How can a small protein grip a strand whose backbone needs hydrogen-bond partners while its side chains mix greasy and charged groups? That is the problem posed by this site, a strand flanked by helices on a nucleoside triphosphate pyrophosphatase from the Patescibacteria group. Nothing here rests on measurement: every structure and outcome is predicted.

Target: MSRVVNLEVMEVILASDSPRRKQLLGWLVPEFKAVSHQVDEEAVEADNPEELAGQLAIDKAMSVLVPAEGIVIGSDLIVATKDMIVSKPKDLVQAREYLQKLSGKTHLVYCGVAVAAKDKVLMSVARSRVTMKNYDEKIIDQYIKQFEVLDKGGAYAIQFELPGYGSLVEKFDGGITTIIGLPLDYLVNLLKEFGVVVNPDWPKRCKIETGYEY

Starting minibinder, 66 residues: MSREAVRLLRRRFREAGLLAAKVDPARNRIRVRLGDDLIAIYPIPDDEVTDETIDRLIEEARRLRR

The predicted pose of the binder on its target:
């Protein structure tokens, strides 16, 4: 029998259908439920991309009924250039235009993460600078044929790797889990404030699964 | 949330040095920026906007800011 009593065993809910976010959260907690959120993302307004990512994370977390003794996690990823938010493309023509716009350039990725309980919501926004390879139209053609890009801001995901070429991303700063869509280093700090016990070995799992260290 | 409750929340948080606090009366909550990387949102029903509740929220916010 453990002499340590976990006084804060709480139900953990993820307000997301994203397979990547489910995978990432699974590195932190042994059990959780994933449920669809009820947010009209296009209806949310904010003054800048960082605030938008944060507000969408809050709205997703709060769109799900918070358990009596539990938390709901919401997250949102925004791709932004100096001039605009690069949203989900409406079709493959726009996906090509977005990938052309990003090629060989550096843009920002903001990933908001929020934890909601009955008595409070805590939210943080992680930021990463992402530099794209200088890919051409042939690479873009292969990419959009091989991967689902219409449900991704900026029409890309760092985990999508073309055979013989790799990711469209050349390099980035910040954490890999920010770029994937659930910033675990930030989330761990938020979860601590709700007494949620997390797997301390998640950085090892991250290195195994992604090749990147925390 | 009543206008009186909004004024009390704004005044008390300002006096506590929590200058980046915003009251959302339509949703009965207060949003507090606690540094570059942390936002806290506290639901506070109108009938719970009391000195005791406000004291507790301010203490929590100050702890989180540190």
């Amino acid at each position: 029998m453990s002499r340590v009593v976990n006084l804060e065993v709480m139900e953990v809910i993820l307000a997301s259908d994203s397979p990547r976010r489910k995978q990432l959260l699974g590195w932190l907690v042994p059990e959780f439920k994933a449920v669809s959120h009820q947010v009209d993302e296009e209806a949310v307004e904010a003054d800048n991309p960082e605030e938008l990512a944060g507000q969408l994370a809050i709205d997703k977390a709060m769109s799900v009924l918070v358990p009596a003794e539990g938390i709901v996690i919401g997250s949102d990823l925004i791709v932004a250039t100096k001039d605009m938010i690069v949203s989900k493309p409406k079709d493959l023509v726009q996906a090509r235009e977005y990938l052309q716009k990003l090629s060989g350039k550096t843009h920002l990725v903001y990933c908001g993460v929020a934890v909601a309980a009955k008595d409070k919501v805590l939210m943080s926004v992680a930021r990463s600078r992402v530099t794209m390879k200088n890919y051409d139209e042939k690479i873009i053609d292969q990419y959009i044929k091989q991967f689902e890009v219409l449900d991704k801001g900026g029409a890309y995901a760092i985990q999508f790797e073309l055979p013989g070429y790799g990711s469209l991303v050349e390099k980035f700063d910040g954490g890999i889990t920010t770029i994937i869509g659930l910033p675990l280093d930030y989330l761990v700090n938020l979860l601590k404030e709700f007494g949620v016990v997390v797997n301390p070995d998640w950085p090892k799992r991250c290195k195994i699964e992604t090749g990147y260290e925390y | 949330m009543s206008r009186e409750a909004v004024r009390l929340l704004r005044r008390r948080f300002r006096e506590a040095g929590l200058l980046a606090a915003k009251v959302d009366p339509a949703r009965n909550r207060i949003r507090v920026r606690l540094g570059d990387d942390l936002i806290a949102i506290y639901p506070i029903p109108d009938d719970e906007v009391t000195d005791e509740t406000i004291d507790r929220l301010i203490e929590e916010a100050r702890r989180l800011r540190r």

In the starting design, binder Ile39 and Ile41, on the third strand, pair backbones with target Met123 and Val121. Each variant is made from the running best and compared with it.

## Positions 29, 37 and 41

What do p.Arg29Ile, p.Asp37Glu and p.Ile41Val do together?

Result: The variant ranks far lower than the start. Binder Glu37 keeps the contacts with target Ser124 and Tyr186, Val41 still rests on target Ile58, and position 29 still only grazes target Met62. Binder Pro43 leaves target Asp119, but new salt bridges form elsewhere, so the contacts do not explain the drop.

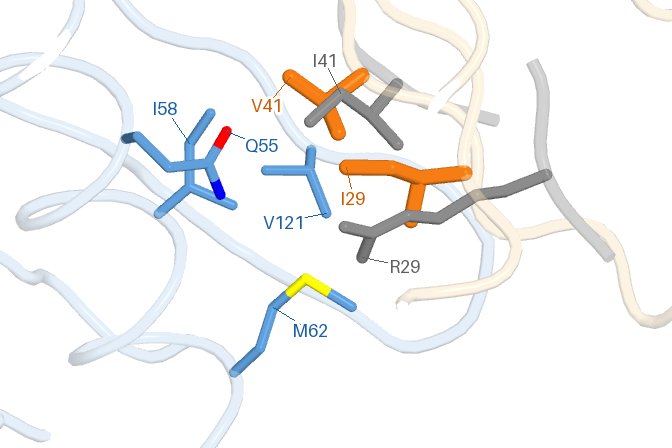
Mutations p.Ile41Val and p.Arg29Ile, old side chains gray and new orange, with target Gln55, Ile58, Met62 and Val121 in blue. In every panel, a dashed line is a polar contact in that particular model; some don't hold up in repeat predictions, and the text doesn't count them.

## Position 37

How does p.Asp37Met fare?

Result: It is predicted to bind worse. Like aspartate, this loop methionine makes a backbone hydrogen bond with target Ser124 and lies against target Tyr186. With contacts unchanged, a preference for short polar side chains is only an inference.

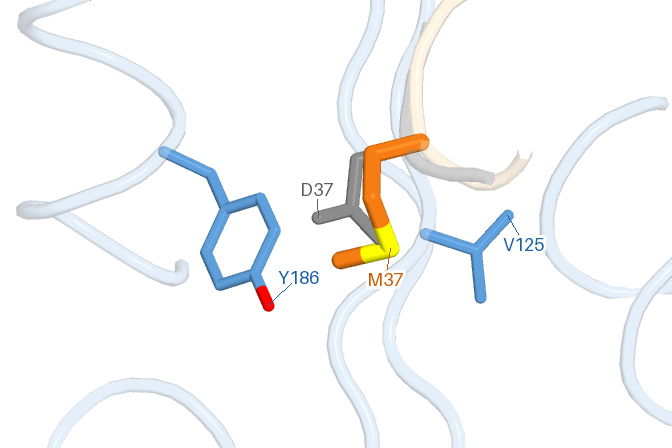
Mutation p.Asp37Met with target Val125 and Tyr186.

## Position 31

What follows from p.Arg31Ser, on the second strand?

Result: The design ranks lower. Arginine hydrogen-bonds to target Gln55, which serine is probably too short to reach. Binder Pro43 also loses target Asp119, while binder Leu38 gains target Leu122.

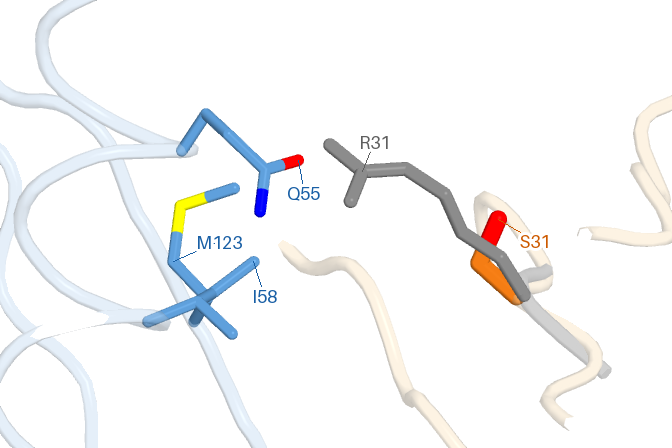
Mutation p.Arg31Ser with target Gln55, Ile58 and Met123.

## Position 29

What is the effect of p.Arg29Lys?

Result: The ranking is about the same. Both side chains are long and positive, and from the second strand each merely brushes target Met62. The start remains the running best.

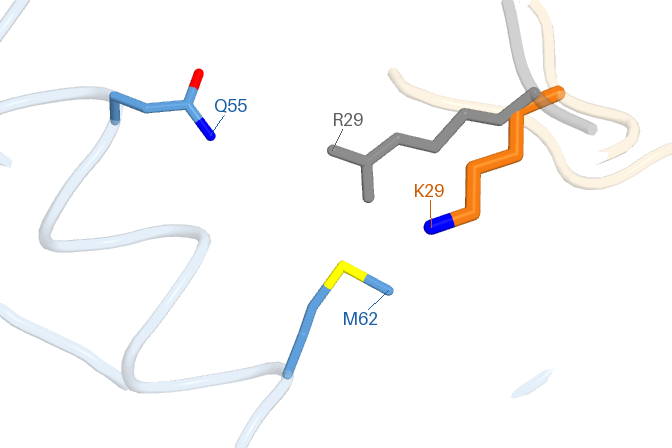
Mutation p.Arg29Lys with target Gln55 and Met62.

## Glutamate at 42

How does the third strand take p.Tyr42Glu?

Result: The variant is predicted to bind far worse. Tyrosine lies against target Lys120, whereas with glutamate the binder cannot be reliably placed. An opposite charge apparently cannot replace a ring against lysine, whose side chain is largely hydrocarbon.

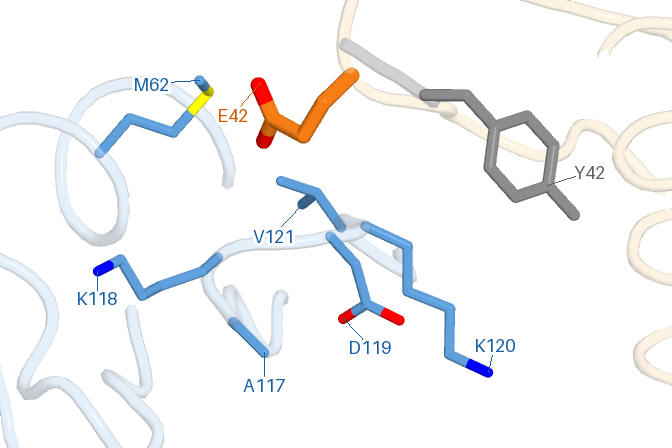
Mutation p.Tyr42Glu, laid onto the earlier design's pose, with target Asp119, Lys120 and Val121.

## Phenylalanine at 42

What about p.Tyr42Phe?

Result: It ranks higher and becomes the running best. The ring stays on target Lys120, and binder Leu38 and Leu64 now both meet target Leu122. Removing the hydroxyl may let this nonpolar cluster settle more closely.

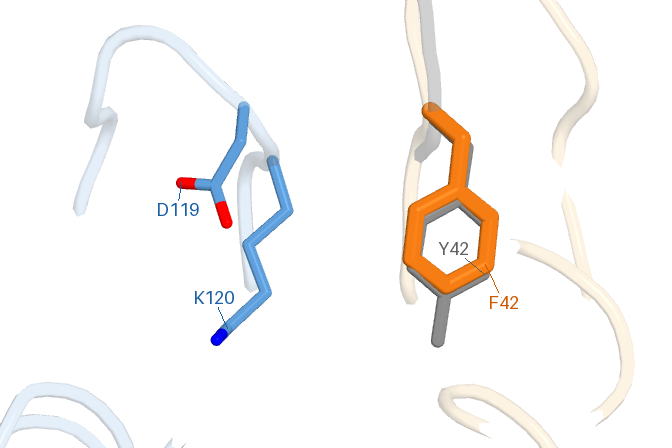
Mutation p.Tyr42Phe with target Asp119 and Lys120.

## Positions 40, 43 and 48

What comes of p.Ala40Val, p.Pro43Leu and p.Glu48Pro?

Result: The variant is predicted to bind better, and all three mutations carry forward. Where binder Ala40 hardly reaches the target, Val40 presses on target Lys120 and Leu122. Binder Pro43 touches only target Asp119; Leu43 adds target Met62 and Lys120 and pairs backbones with Asp119. Leucine has the amide hydrogen that proline lacks and suits a strand, which plausibly extends the pairing. Binder loop position 48 makes no lasting contact either way, and no mutation can be credited alone.

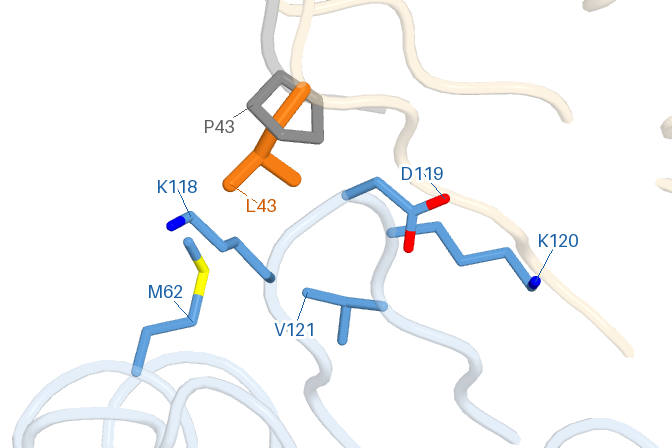
Mutation p.Pro43Leu with target Met62, Asp119 and Lys120.

## Position 22

What does p.Lys22Arg do on the first strand?

Result: Predicted binding is essentially unchanged, and the mutation is not kept. Neither side chain steadily touches the target.

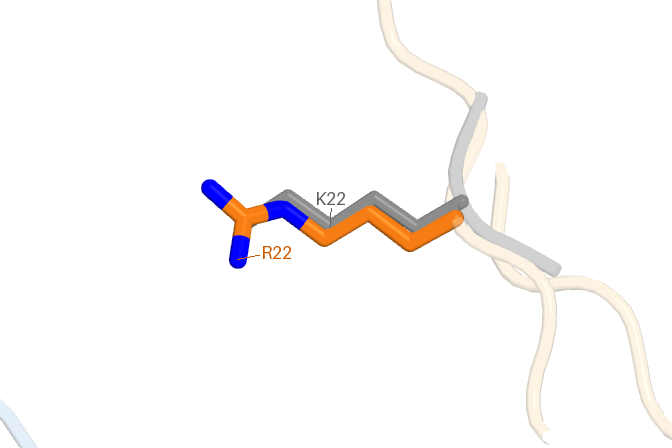
Mutation p.Lys22Arg, with no target residue near enough to draw.

## Positions 29, 36 and 46

Where do p.Arg29Ile, p.Asp36Lys and p.Asp46Pro leave the design?

Result: It ranks lower. In the running best, binder Arg29 leans on target Met62. Isoleucine loses that contact, while binder Ile41 gains packing with target Val121. Neither loop position engages the target before or after, though changes in charge or loop shape could contribute.

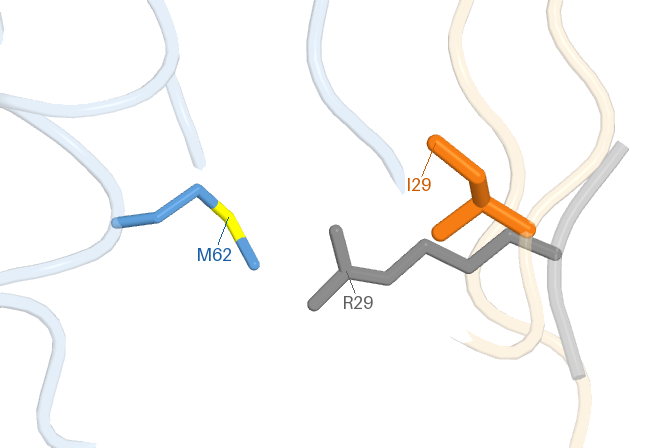
Mutation p.Arg29Ile with target Met62.

## Positions 13, 41 and 62

How do p.Phe13Leu, p.Ile41Thr and p.Arg62Lys fare?

Result: Together they are predicted to bind much worse. Binder Thr41 keeps the backbone bond to target Val121 but loses target Ile58, a greasy partner that may not suit a small polar residue. Binder Arg29 and Arg31 also release target Met62 and Gln55, although binder Leu43 gains target Val121. The two helix mutations lie outside the interface but could affect the fold.

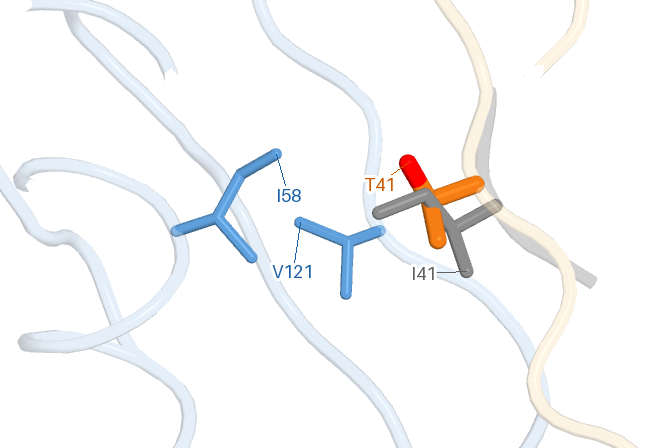
Mutation p.Ile41Thr with target Ile58 and Val121.

## Histidine at 42

What happens with p.Phe42His?

Result: This variant ranks far lower. Histidine still lies on target Lys120, but binder Leu64 parts from target Leu122. Taken with tyrosine and glutamate, this suggests that polarity at binder position 42 is costly, even in a ring.

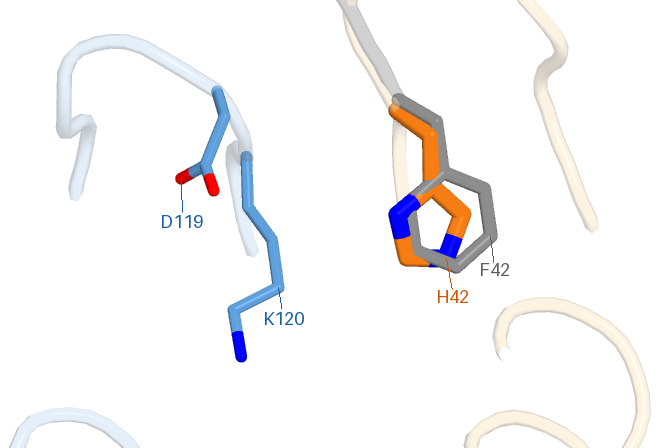
Mutation p.Phe42His with target Asp119 and Lys120.

## Positions 38, 60 and 63

What is the combined effect of p.Leu38Glu, p.Glu60Leu and p.Arg63Leu?

Result: Predicted binding is far worse, and no dependable placement emerges. In the running best, binder Leu38 covers target Leu122, while Glu60 and Arg63 on the binder's second helix form salt bridges with target Lys120 and Glu193. Each mutation spoils a chemical match, so any could be responsible.

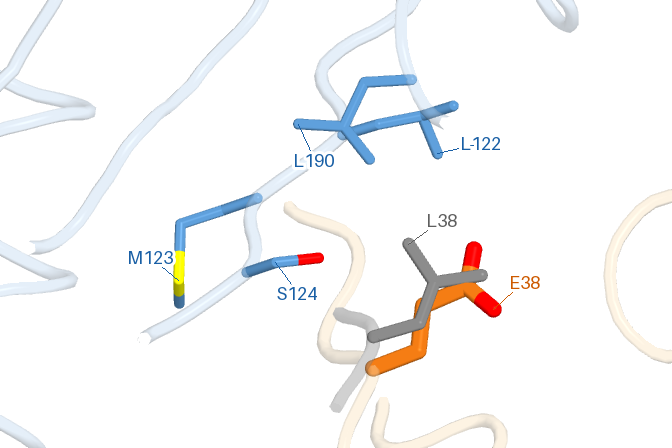
Mutation p.Leu38Glu with target Leu122, Ser124 and Leu190.

## Position 18

How does p.Leu18Phe compare?

Result: It ranks about level with the running best and is not kept. This loop position has no stable target contact with either residue.

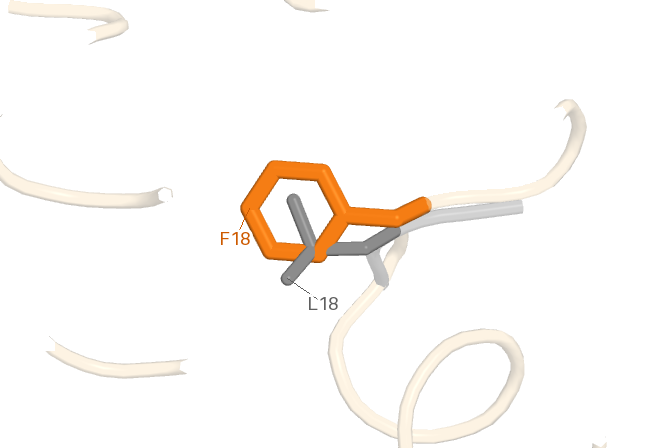
Mutation p.Leu18Phe, with no target residue close enough to show.

## Positions 37, 41 and 63

What do p.Asp37Asn, p.Ile41Leu and p.Arg63Trp bring?

Result: The ranking hardly moves, and the running best stands. Binder Asn37 adds hydrogen bonds to target Val125 and Tyr186, and Leu41 shifts its packing from target Ile58 to Val121. Binder Trp63 trades the bridge to target Glu193 for contact with target Met1 and Arg3, as binder Arg66 takes over that bridge. Binder Arg29 and Leu38 lose their packing, so gains and losses may cancel.

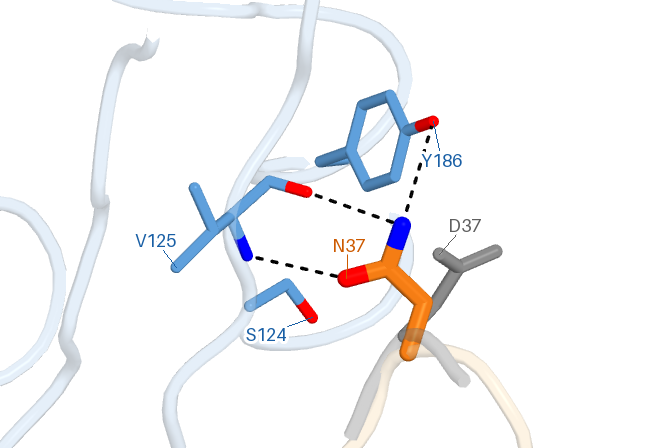
Mutation p.Asp37Asn with target Ser124, Val125 and Tyr186.

## Positions 39, 41 and 43

How does the third strand respond to p.Ile39Tyr, p.Ile41Thr and p.Leu43Gln?

Result: The design ranks much lower. Binder Tyr39 keeps its hold on target Met123, but Thr41 loses target Ile58, and Gln43 only skims target Met62 and Asp119, without the backbone bond. Binder Leu38 and Val40 also shed packing. Polar side chains probably suit this greasy stretch poorly.

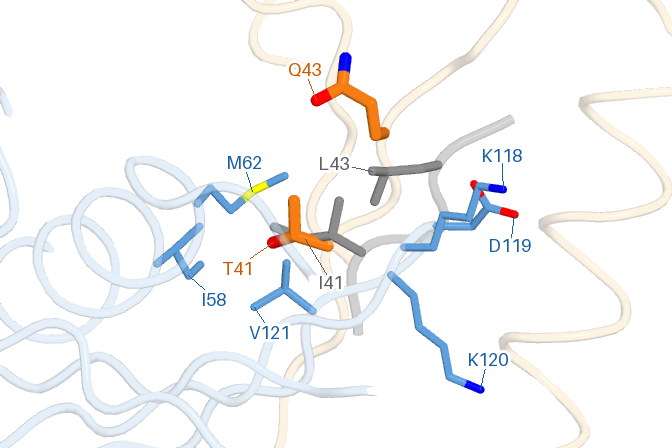
Mutations p.Ile41Thr and p.Leu43Gln with target Ile58, Met62, Asp119 and Val121.

## Positions 31, 43 and 60

What follows from p.Arg31Met, p.Leu43Phe and p.Glu60Asp?

Result: The variant is predicted to bind worse. Binder Phe43 keeps leucine's contacts and adds target Lys118 and Val121, and Asp60 still bridges to target Lys120. Binder Met31, however, loses the hydrogen bond to target Gln55, and Arg29 leaves target Met62. The lost bond is a plausible cause, since serine at 31 also ranks lower.

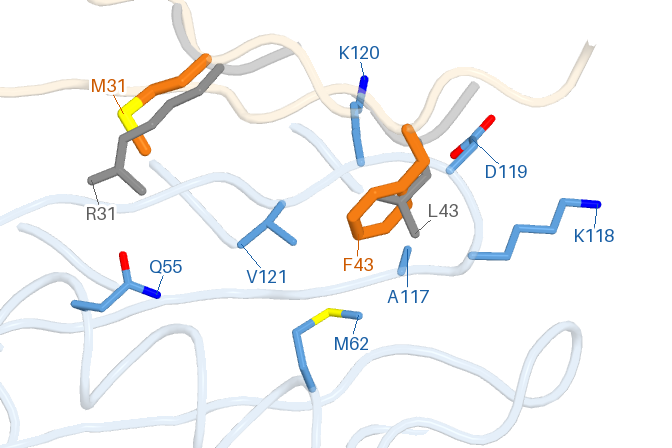
Mutations p.Leu43Phe and p.Arg31Met with target Gln55, Met62, Lys118 and Asp119.

## Positions 37, 38 and 43

Where do p.Asp37Ser, p.Leu38Thr and p.Leu43Phe rank?

Result: They rank about even with the running best and are not carried forward. Binder Ser37 exchanges target Ser124 and Tyr186 for backbone pairing with target Val125, while Thr38 gives up target Leu122 and hydrogen-bonds to Ser124. Binder Phe43 gains target Lys118 and Val121 but loses Lys120, and binder Arg29 leaves target Met62. New hydrogen bonds may offset the lost packing.

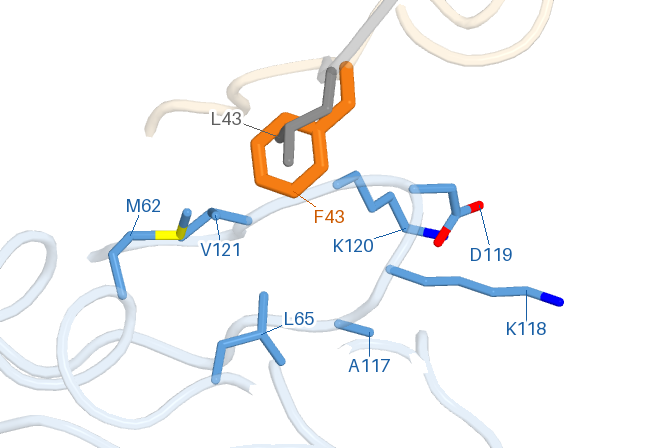
Mutation p.Leu43Phe with target Met62, Lys118, Asp119 and Val121.

## Positions 37, 41 and 64

What comes of p.Asp37Glu, p.Ile41Val and p.Leu64Ser?

Result: The design is predicted to bind far worse, and its position on the target is uncertain. Serine replaces a helix leucine that rests on target Leu122 and Glu193. The other mutations, facing target Tyr186 and Ile58, also occur in the first variant's steep drop, so serine cannot be singled out.

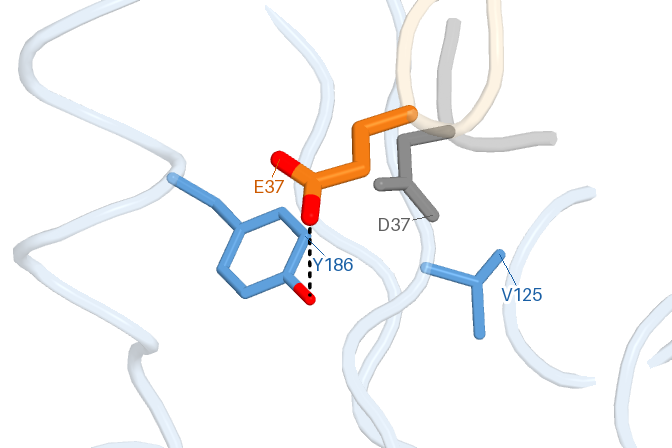
Mutation p.Asp37Glu with target Val125 and Tyr186.

## What does this target want from a binder?

The best design overall carries p.Ala40Val, p.Tyr42Phe, p.Pro43Leu and p.Glu48Pro. It ranks higher than the start, and its interface is predicted with confidence.

Final sequence: MSREAVRLLRRRFREAGLLAAKVDPARNRIRVRLGDDLIVIFLIPDDPVTDETIDRLIEEARRLRR

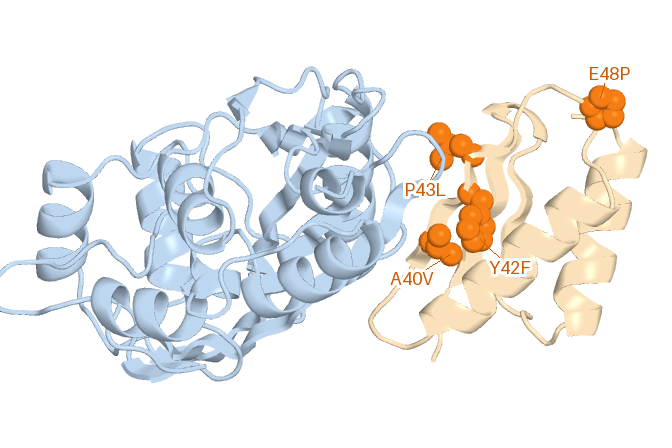
The final complex, target pale blue and binder pale orange, with side chains that differ from the start as orange spheres.

The predictions favor a nonpolar binder strand whose Ile39, Ile41 and Leu43 pair backbones with target Met123, Val121 and Asp119, while their side chains cover target Met123, Ile58 and Met62. Leucine at 41 and phenylalanine at 43 appear tolerable in combination with other mutations. On the strand's other face, they favor binder Phe42 against target Lys120, with binder Leu38, Val40 and Leu64 around target Leu122.

Around this core, the predictions favor matched polar partners: binder Arg31 for target Gln55, binder Glu60 for target Lys120, a binder arginine for target Glu193, and a short polar residue at binder position 37. They disfavor polar residues at 42, methionine at 37 and loss of Arg31. On the evidence of combined mutations only, they also disfavor smaller or polar residues at 41, proline or glutamine at 43, and glutamate at 37 or 38.